User: A lone cysteine sits on a strand of my target, a DUF6916 domain-containing protein from Pseudoalteromonas. What does an antibody Fv need to fit the surface around it?

Target: MEKYTFENLKSIEGQPLEIKSPDYQASLQISEVTYSPTNNEHWEGYIVYLKNTDTSNVPEQGNYMVSHPELGSVELFMCPNSPSEIEIIFSRKKVLNEP

Starting Fv: VH: EVQLQQSGAELVKPGASVKLSCTASGFTVTDYFMHWVKQRPEQGLEWIGRINALTGQTKYDPKFQGKATITADTSSNTAYLQLSSLTSEDTAVYYCARDNRFDYWGQGTTLTVSS VL: DIVLTQSQKFMSTSVGDRVSVTCKASQNVMAFLAWYQQKPGQSPKALIYSASNRHSGVPDRFTGSGSGTDFTLTISNVQSEDLAEYFCQQYYSNPYTFGGGTKLEIK

In silico complex, binder last:
């Protein structure tokens, strides 16, 4: 999703993202948005960390519909690091740095 | 201070079962995933499975289903690995580790299966 | 299962050198890749998570890079205490799998 840029996600750090799949629904707070420090020369990487306060209901790794009122909806791969911390990793093609 | 203290070395006969323990200090196991990993010189590190200690939900490598049972006891802050129908292939060092990042590891428990 | 191949089983280097340990995944694991150090007689120690993030207390001479299928752990200014075996591990898909390891010898 074009609106799920690093800058836009950083600007809503601390706000919730709505997460949905057939078997899972939650509102998870963005706890941190950070660049991945290493990418190949063609790709920009950044990571969104989500806080899960209901540790009895932890999403499996996989694809989820992620929504925010300002950014819209997009399907993203999420992976739990722990019952309380979920990770979304973004890889976007570097256009401005290549051409 | 986070620590994972594993039970002592085991020498067991083929066909028996064994239950290894991993006791956490410095954190509460119900807040984390707890994993078990097998290490043999020729086969390296193999993930056995994990438990969410709060819910009891487990995931296993299919190669270990039927062989391994992971449980947890929240009152003692301890995760367990039970291995059944032991064979020489089960001779290994077994580690517990915390979370999907494996940020802390126990000291390992050596299991020897010998006639 | 996702196979992680560490093509160099052994590497030899000297104090002060720069060495790179490689890991190739059989499928895209995005950046859900970790690196561990295991010194002789010890349990593994976490070095890197999310391909490039150092765990707390890990010296900055350890750097991780890569995404997708090709990953590298670079040790700059190698120290004598870096004598160890280094493993990559993916946590993108179950079952979690480890690379076969790379033993680093310090001359």
């Amino acid at each position: 999703m074009e609106k799920y840029t690093f800058e836009n996600l950083k600007s809503i750090e601390g706000q919730p993202l709505e997460i949905k799949s057939p078997d899972y629904q939650a509102s998870l707070q963005i706890s941190e948005v950070t660049y991945s420090p290493t990418n190949n020369e063609h790709w920009e990487g950044y990571i969104v960390y989500l806080k899960n306060t209901d540790t009895s209901n932890v999403p499996e790794q996989g694809n989820y519909m992620v929504s925010h009122p300002e950014l819209g909806s997009v399907e993203l791969f999420m992976c739990p690091n722990s019952p309380s911390e979920i990770e979304i990793i973004f890889s976007r093609k570097k256009v401005l740095n290549e051409p | 201070e986070v620590q994972l203290q594993q039970s002592g070395a085991e020498l067991v006969k083929p066909g028996a079962s064994v239950k290894l323990s991993c006791t956490a200090s410095g954190f509460t196991v119900t807040d984390y995933f707890m994993h078990w990993v097998k290490q043999r010189p020729e086969q390296g590190l193999e993930w056995i499975g994990r438990i969410n200690a709060l819910t009891g939900q487990t995931k296993y490598d299919p190669k270990f289903q039927g062989k391994a049972t992971i449980t947890a006891d929240t009152s003692s802050n301890t995760a367990y690995l039970q291995l059944s129908s032991l064979t020489s292939e089960d001779t290994a060092v077994y580690y517990c580790a915390r979370d999907n990042r494996f940020d802390y590891w126990g000291q390992g428990t050596t299991l020897t299966v010998s006639s | 299962d996702i196979v992680l191949t560490q093509s160099q089983k052994f590497m030899s280097t000297s104090v002060g050198d720069r060495v790179s340990v490689t890991c190739k995944a059989s499928q895209n694991v995005m950046a859900f890749l970790a690196w561990y150090q295991q010194k002789p007689g010890q349990s593994p120690k976490a070095l890197i998570y999310s391909a490039s993030n150092r765990h707390s207390g890990v010296p900055d001479r350890f750097t991780g890079s890569g995404s997708g299928t090709d990953f590298t752990l670079t040790i700059s200014n190698v120290q004598s205490e870096d004598l160890a075996e280094y493993f990559c591990q993916q946590y993108y898909s179950n079952p979690y799998t480890f690379g076969g390891g790379t033993k680093l010898e310090i001359k």

Model: The starting design covers that cysteine, C79, with VL F32 and VL Y91, while VH F33 rests against S82 and P83. Binder residues carry VH or VL, unlabelled residues belong to the target, and numbering is sequential along each chain. Every structure and effect here is computed rather than measured, based on how a prediction model rates the interface.

User: What does VL N53M do?

Model: Predicted affinity rises, and this mutant becomes the running best. The CDR-L2 asparagine only grazes P37, I47 and Y49, whereas methionine settles against S36 and I47. A longer, nonpolar side chain probably suits the isoleucine, although neighbouring VL S52 loses its packing against T38.

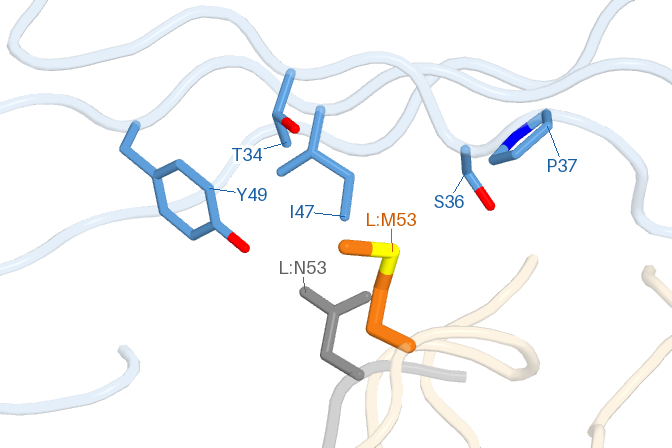
VL N53M near S36, P37, I47 and Y49, with the old side chain gray, the new one orange and target residues blue. Here and below, any dashes link polar atoms that lie close in one sampled model; the text follows the consensus of the predictions, so the two can differ.

User: And VH D99S?

Model: Predicted binding is much weaker, so the aspartate stays. It lies against S82 from CDR-H3, but the mutant cannot be placed reliably on the target. Aspartate may help shape the loop, since that contact alone hardly explains so large a loss.

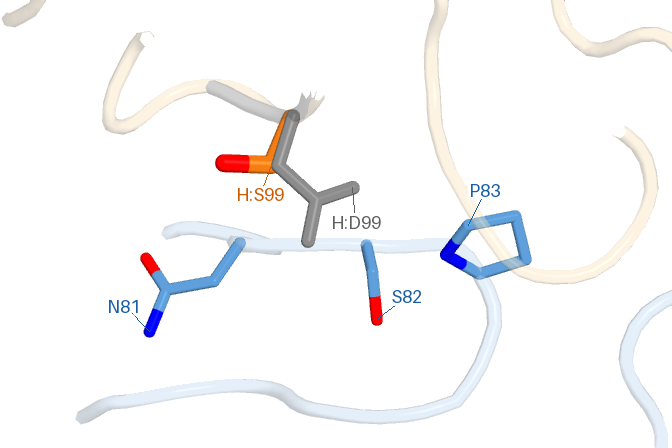
VH D99S beside N81, S82 and P83.

User: How about VH Y32R with VL S52A?

Model: The pair ranks higher, and both mutations are carried forward. VH position 32 only brushes P83 with either residue. VL S52 by now just skims S36 and T38, while alanine fits against P37. A methyl group plausibly suits the proline ring, but neither mutation is tested alone, so the credit cannot be assigned.

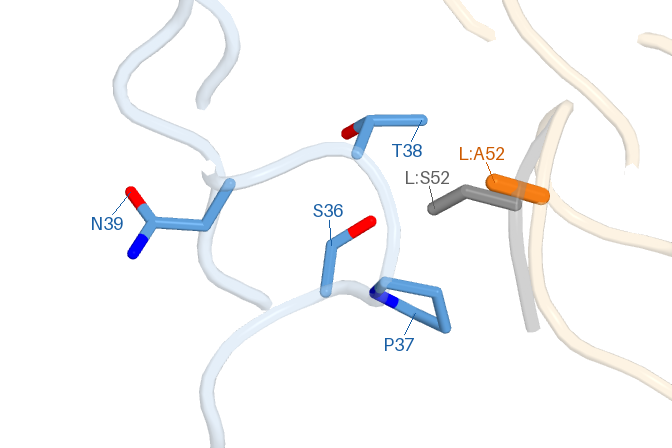
VL S52A beside S36, P37 and T38.

User: What happens with VL N94L?

Model: Predicted affinity holds about level, and the mutation is not kept. The CDR-L3 asparagine hydrogen-bonds to Q61, which leucine scarcely reaches. That bond appears dispensable.

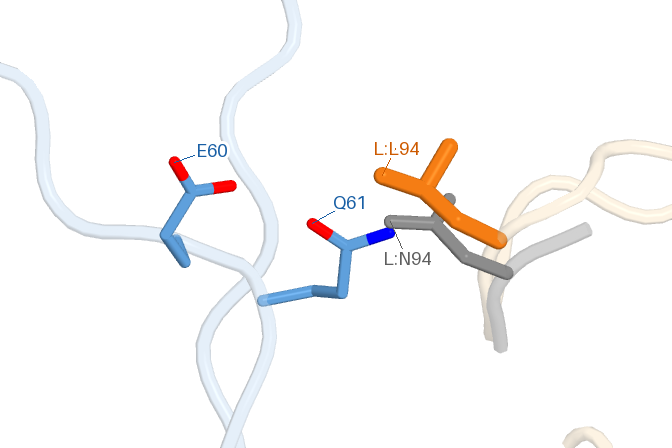
VL N94L near E60 and Q61.

User: Suppose VH N52D, VH N100Q and VL Y92F come together.

Model: This mutant is predicted to bind more weakly and is set aside. In CDR-H2, VH D52 loses the asparagine's hydrogen bond to the T55 backbone, perhaps because aspartate has no donor. VH Q100 keeps the backbone pairing with N81 but trades a bond to the P80 backbone for packing against C79. VL F92 stays on F77. Meanwhile Q61 bonds to the backbones of VL Y91 and VL F92 instead of to VL N94, and VH F33 gains contact with N81. No single mutation can be blamed.

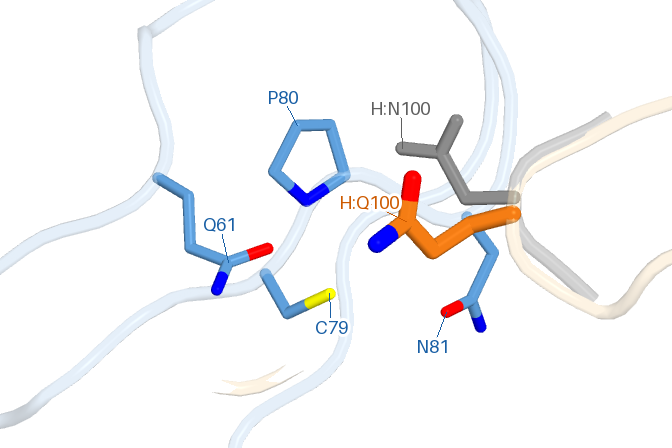
VH N100Q among Q61, C79, P80 and N81.

User: What about VL M30Q?

Model: It is predicted to be harmless, with no gain, so the running best stands. Methionine and glutamine both lean on F77 from CDR-L1, suggesting that a polar side chain of similar length serves equally well.

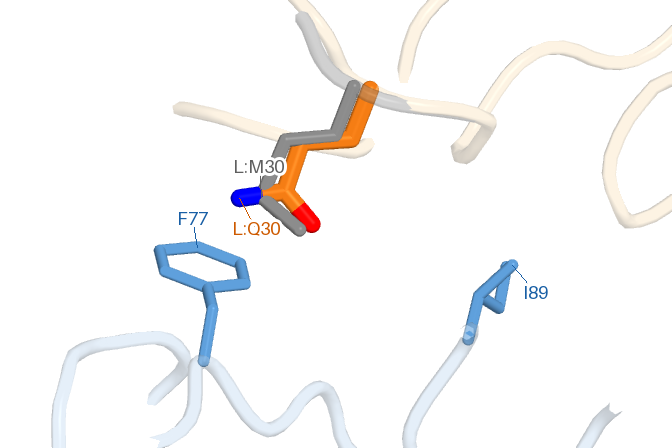
VL M30Q near F77 and I89.

User: And VL Y92F by itself?

Model: It ranks about the same and is not adopted. Either ring lies against F77, so the hydroxyl seems unnecessary. This makes the two VH mutations likelier causes of the triple mutant's decline.

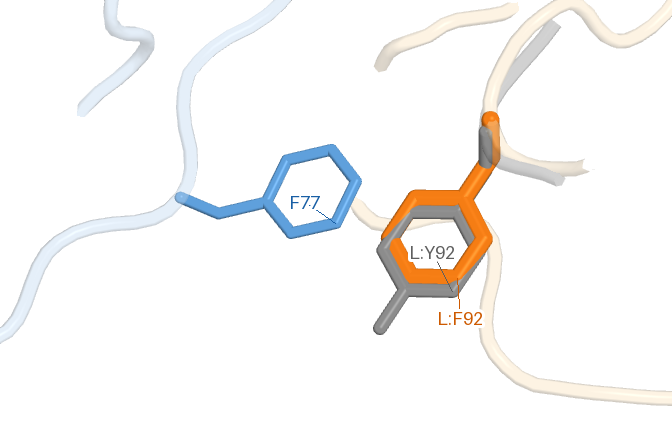
VL Y92F beside F77.

User: What if VL M30Q and VL Y92F are combined?

Model: Predicted binding is essentially unchanged, and so is the running best. Both positions keep their contact with F77, and the two conservative swaps show no sign of reinforcing each other.

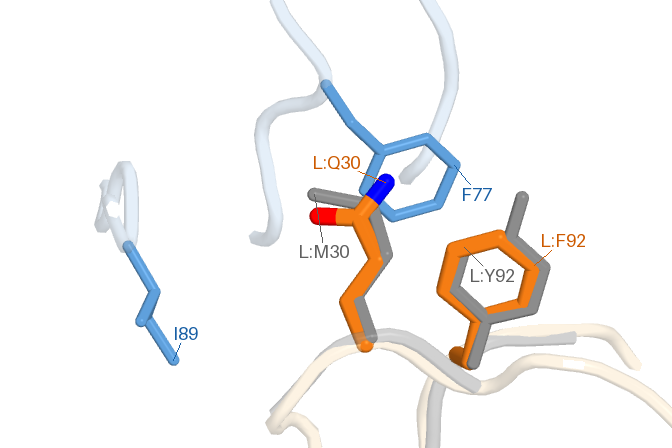
VL Y92F and VL M30Q with F77 and I89.

User: How does VH R50T with VH R101Y fare?

Model: Predicted affinity hardly moves, and both arginines stay. VH T50 gives up the salt bridge to E60 and has no stable target contact. VH Y101 still rests on N81 but loses the bridges to E85 and E87. These charge pairs may add little overall, as often happens when water competes for them.

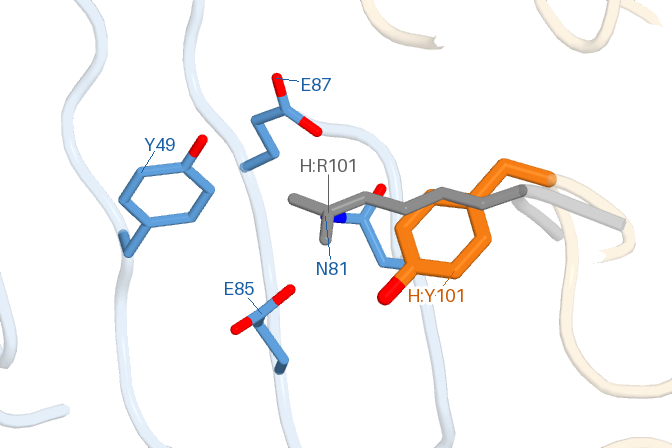
VH R101Y among Y49, N81, E85 and E87.

User: What do VH D31W, VH F33I and VL N94G do together?

Model: Predicted affinity falls sharply, and none is kept. In the running best, VH D31 hydrogen-bonds to T55, VH F33 spreads across V58, P80, S82 and P83, and VL N94 bonds to Q61. The mutant has no dependable modelled placement to compare. Losing the CDR-H1 phenylalanine is a plausible cause, but a bulky tryptophan or flexible glycine could contribute.

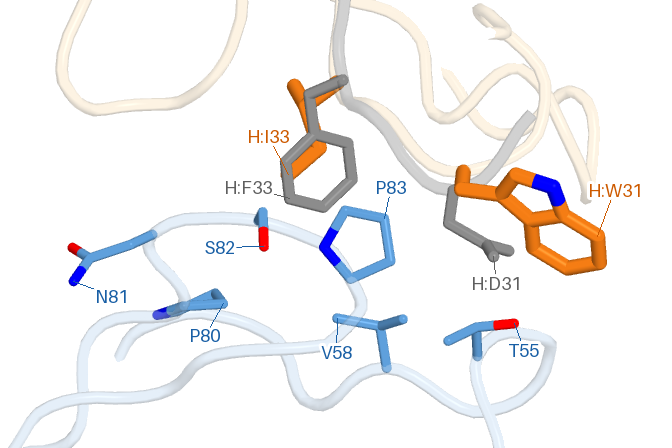
VH F33I and VH D31W near T55, V58, P80, S82 and P83.

User: And VH R32L with VH F33R?

Model: The pair is predicted to be very harmful and is dropped. VH R32 has only a glancing contact with P83, whereas VH F33 covers the patch around both prolines. The mutant's binding geometry is uncertain, but a charged, flexible arginine seems a poor substitute for that flat ring. The leucine's share is unknown.

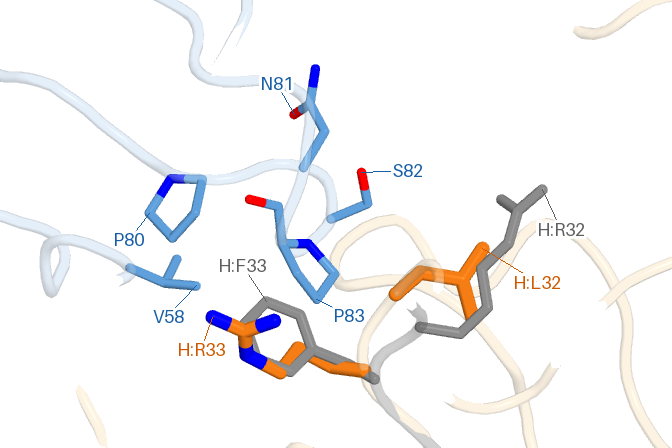
VH F33R and VH R32L, laid onto the earlier design's pose, near V58, P80, S82 and P83.

User: What about VH N100Q, VL M30Q and VL Y96L?

Model: This mutant is predicted to bind more tightly and becomes the running best. VH Q100 again gives up P80 for C79 while keeping its backbone bond with N81, and VH F33 picks up N81. VL Q30 only skims F77 and I89, and VL position 96 barely meets Q61 before or after.

Glutamine's longer reach toward the cysteine may help, but VH N100Q also appears in the lower-ranking mutant with VH N52D. Either that mutant masks its benefit, or the gain here depends on its new partners. VL M30Q is neutral alone, and VL Y96L is never isolated.

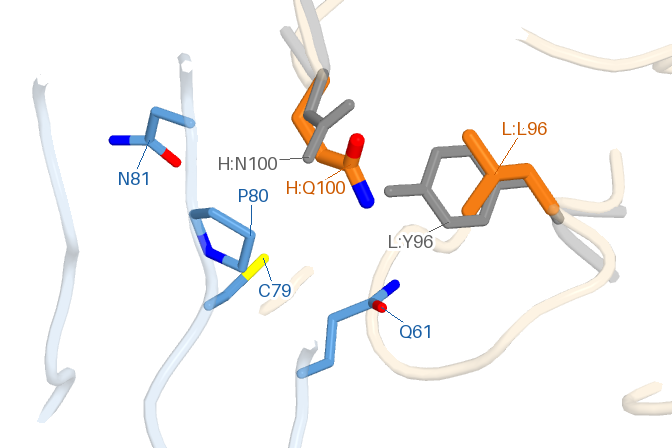
VH N100Q and VL Y96L with Q61, C79, P80 and N81.

User: On that background, what do VL Y92F and VL N94L do?

Model: They leave the ranking about where it is and are not retained. The ring stays against F77, leucine replaces the hydrogen bond to Q61 with packing, and VL F32 adds contact with E87. Q61 apparently accepts a polar or nonpolar neighbour.

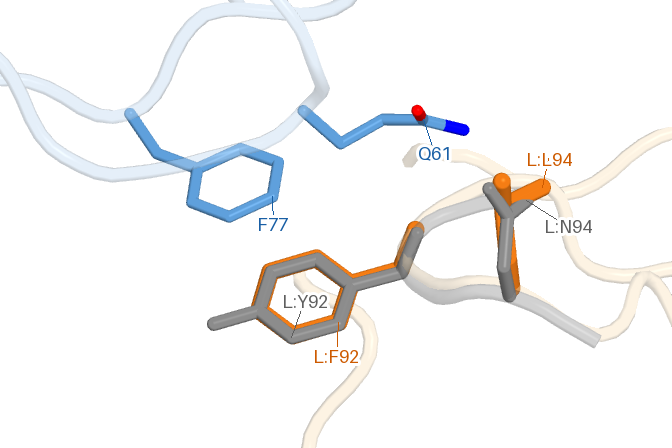
VL Y92F and VL N94L near F77 and Q61.

User: How about VH F33I with VH N52T?

Model: The mutant ranks far lower, leaving the running best in place. Isoleucine keeps S82 and P83 but misses P80 and N81, which the ring covers. Threonine loses the bond to the T55 backbone, and the salt bridge from VH K59 to E60 also disappears. Both replacements may lack the necessary reach, though their effects cannot be separated.

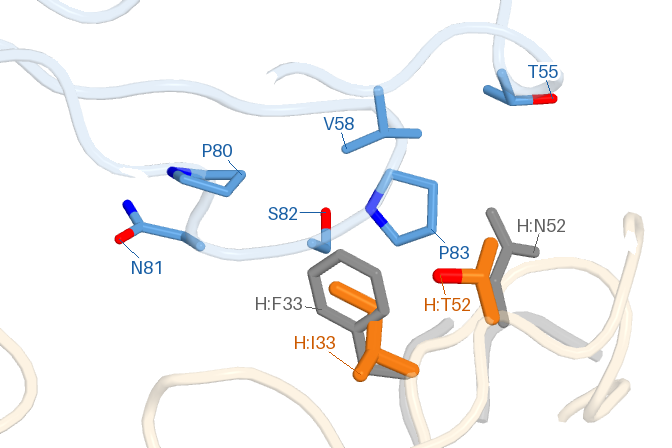
VH F33I and VH N52T near T55, V58 and the stretch from P80 to P83.

User: And VL Y92F alone on the running best?

Model: Predicted binding stays much the same, so tyrosine remains. Both rings meet F77, again suggesting that the hydroxyl contributes little.

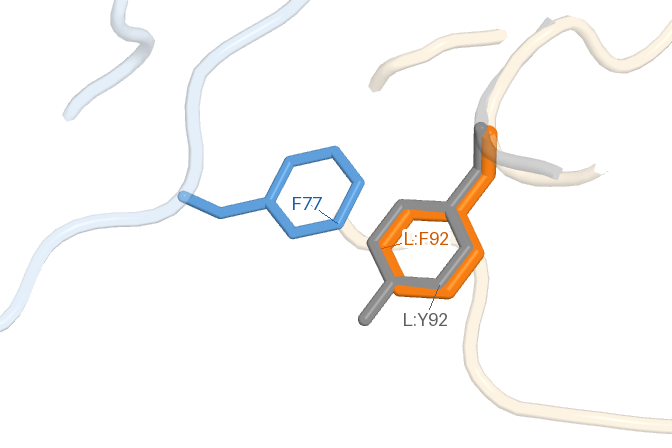
VL Y92F next to F77.

User: Which design comes out best overall?

Model: The one carrying VH Y32R, VH N100Q, VL M30Q, VL S52A, VL N53M and VL Y96L. It ranks far higher than the start, and its interface is predicted with confidence.

Its sequence: VH: EVQLQQSGAELVKPGASVKLSCTASGFTVTDRFMHWVKQRPEQGLEWIGRINALTGQTKYDPKFQGKATITADTSSNTAYLQLSSLTSEDTAVYYCARDQRFDYWGQGTTLTVSS VL: DIVLTQSQKFMSTSVGDRVSVTCKASQNVQAFLAWYQQKPGQSPKALIYSAAMRHSGVPDRFTGSGSGTDFTLTISNVQSEDLAEYFCQQYYSNPLTFGGGTKLEIK

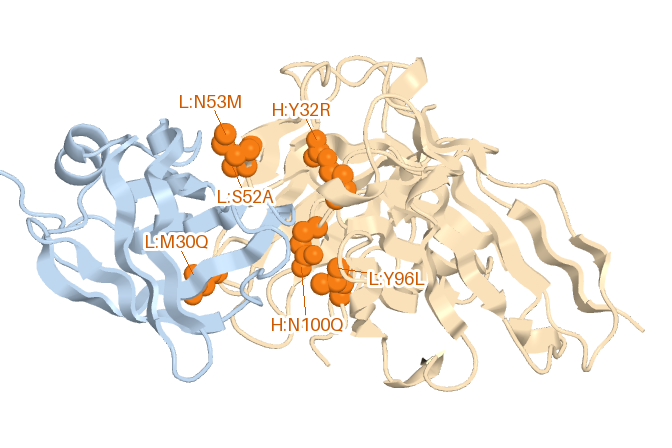
The whole final complex, with the target pale blue, the binder pale orange and side chains that differ from the start as orange spheres.

User: So what does this target want from a binder?

Model: The predictions favor nonpolar cover for its strands, with VL F32, VL Y91 and either tyrosine or phenylalanine at VL position 92 spanning F77, C79 and I89. VL M53 against I47 is the one gain traced to a single mutation. A small VL A52 by P37 and a longer VH Q100 reaching C79 are favored as parts of combinations.

They also favor keeping VH D99 beside S82, the aromatic VH F33 over P80 to P83, and the amide of VH N52 at the T55 backbone. Avoid serine at VH position 99, and be wary of replacing the other two: every mutant that does so ranks lower, though always with additional mutations. There is more freedom at VL positions 30 and 94, and the salt bridges of VH R50 and VH R101 appear replaceable, at least by threonine and tyrosine together.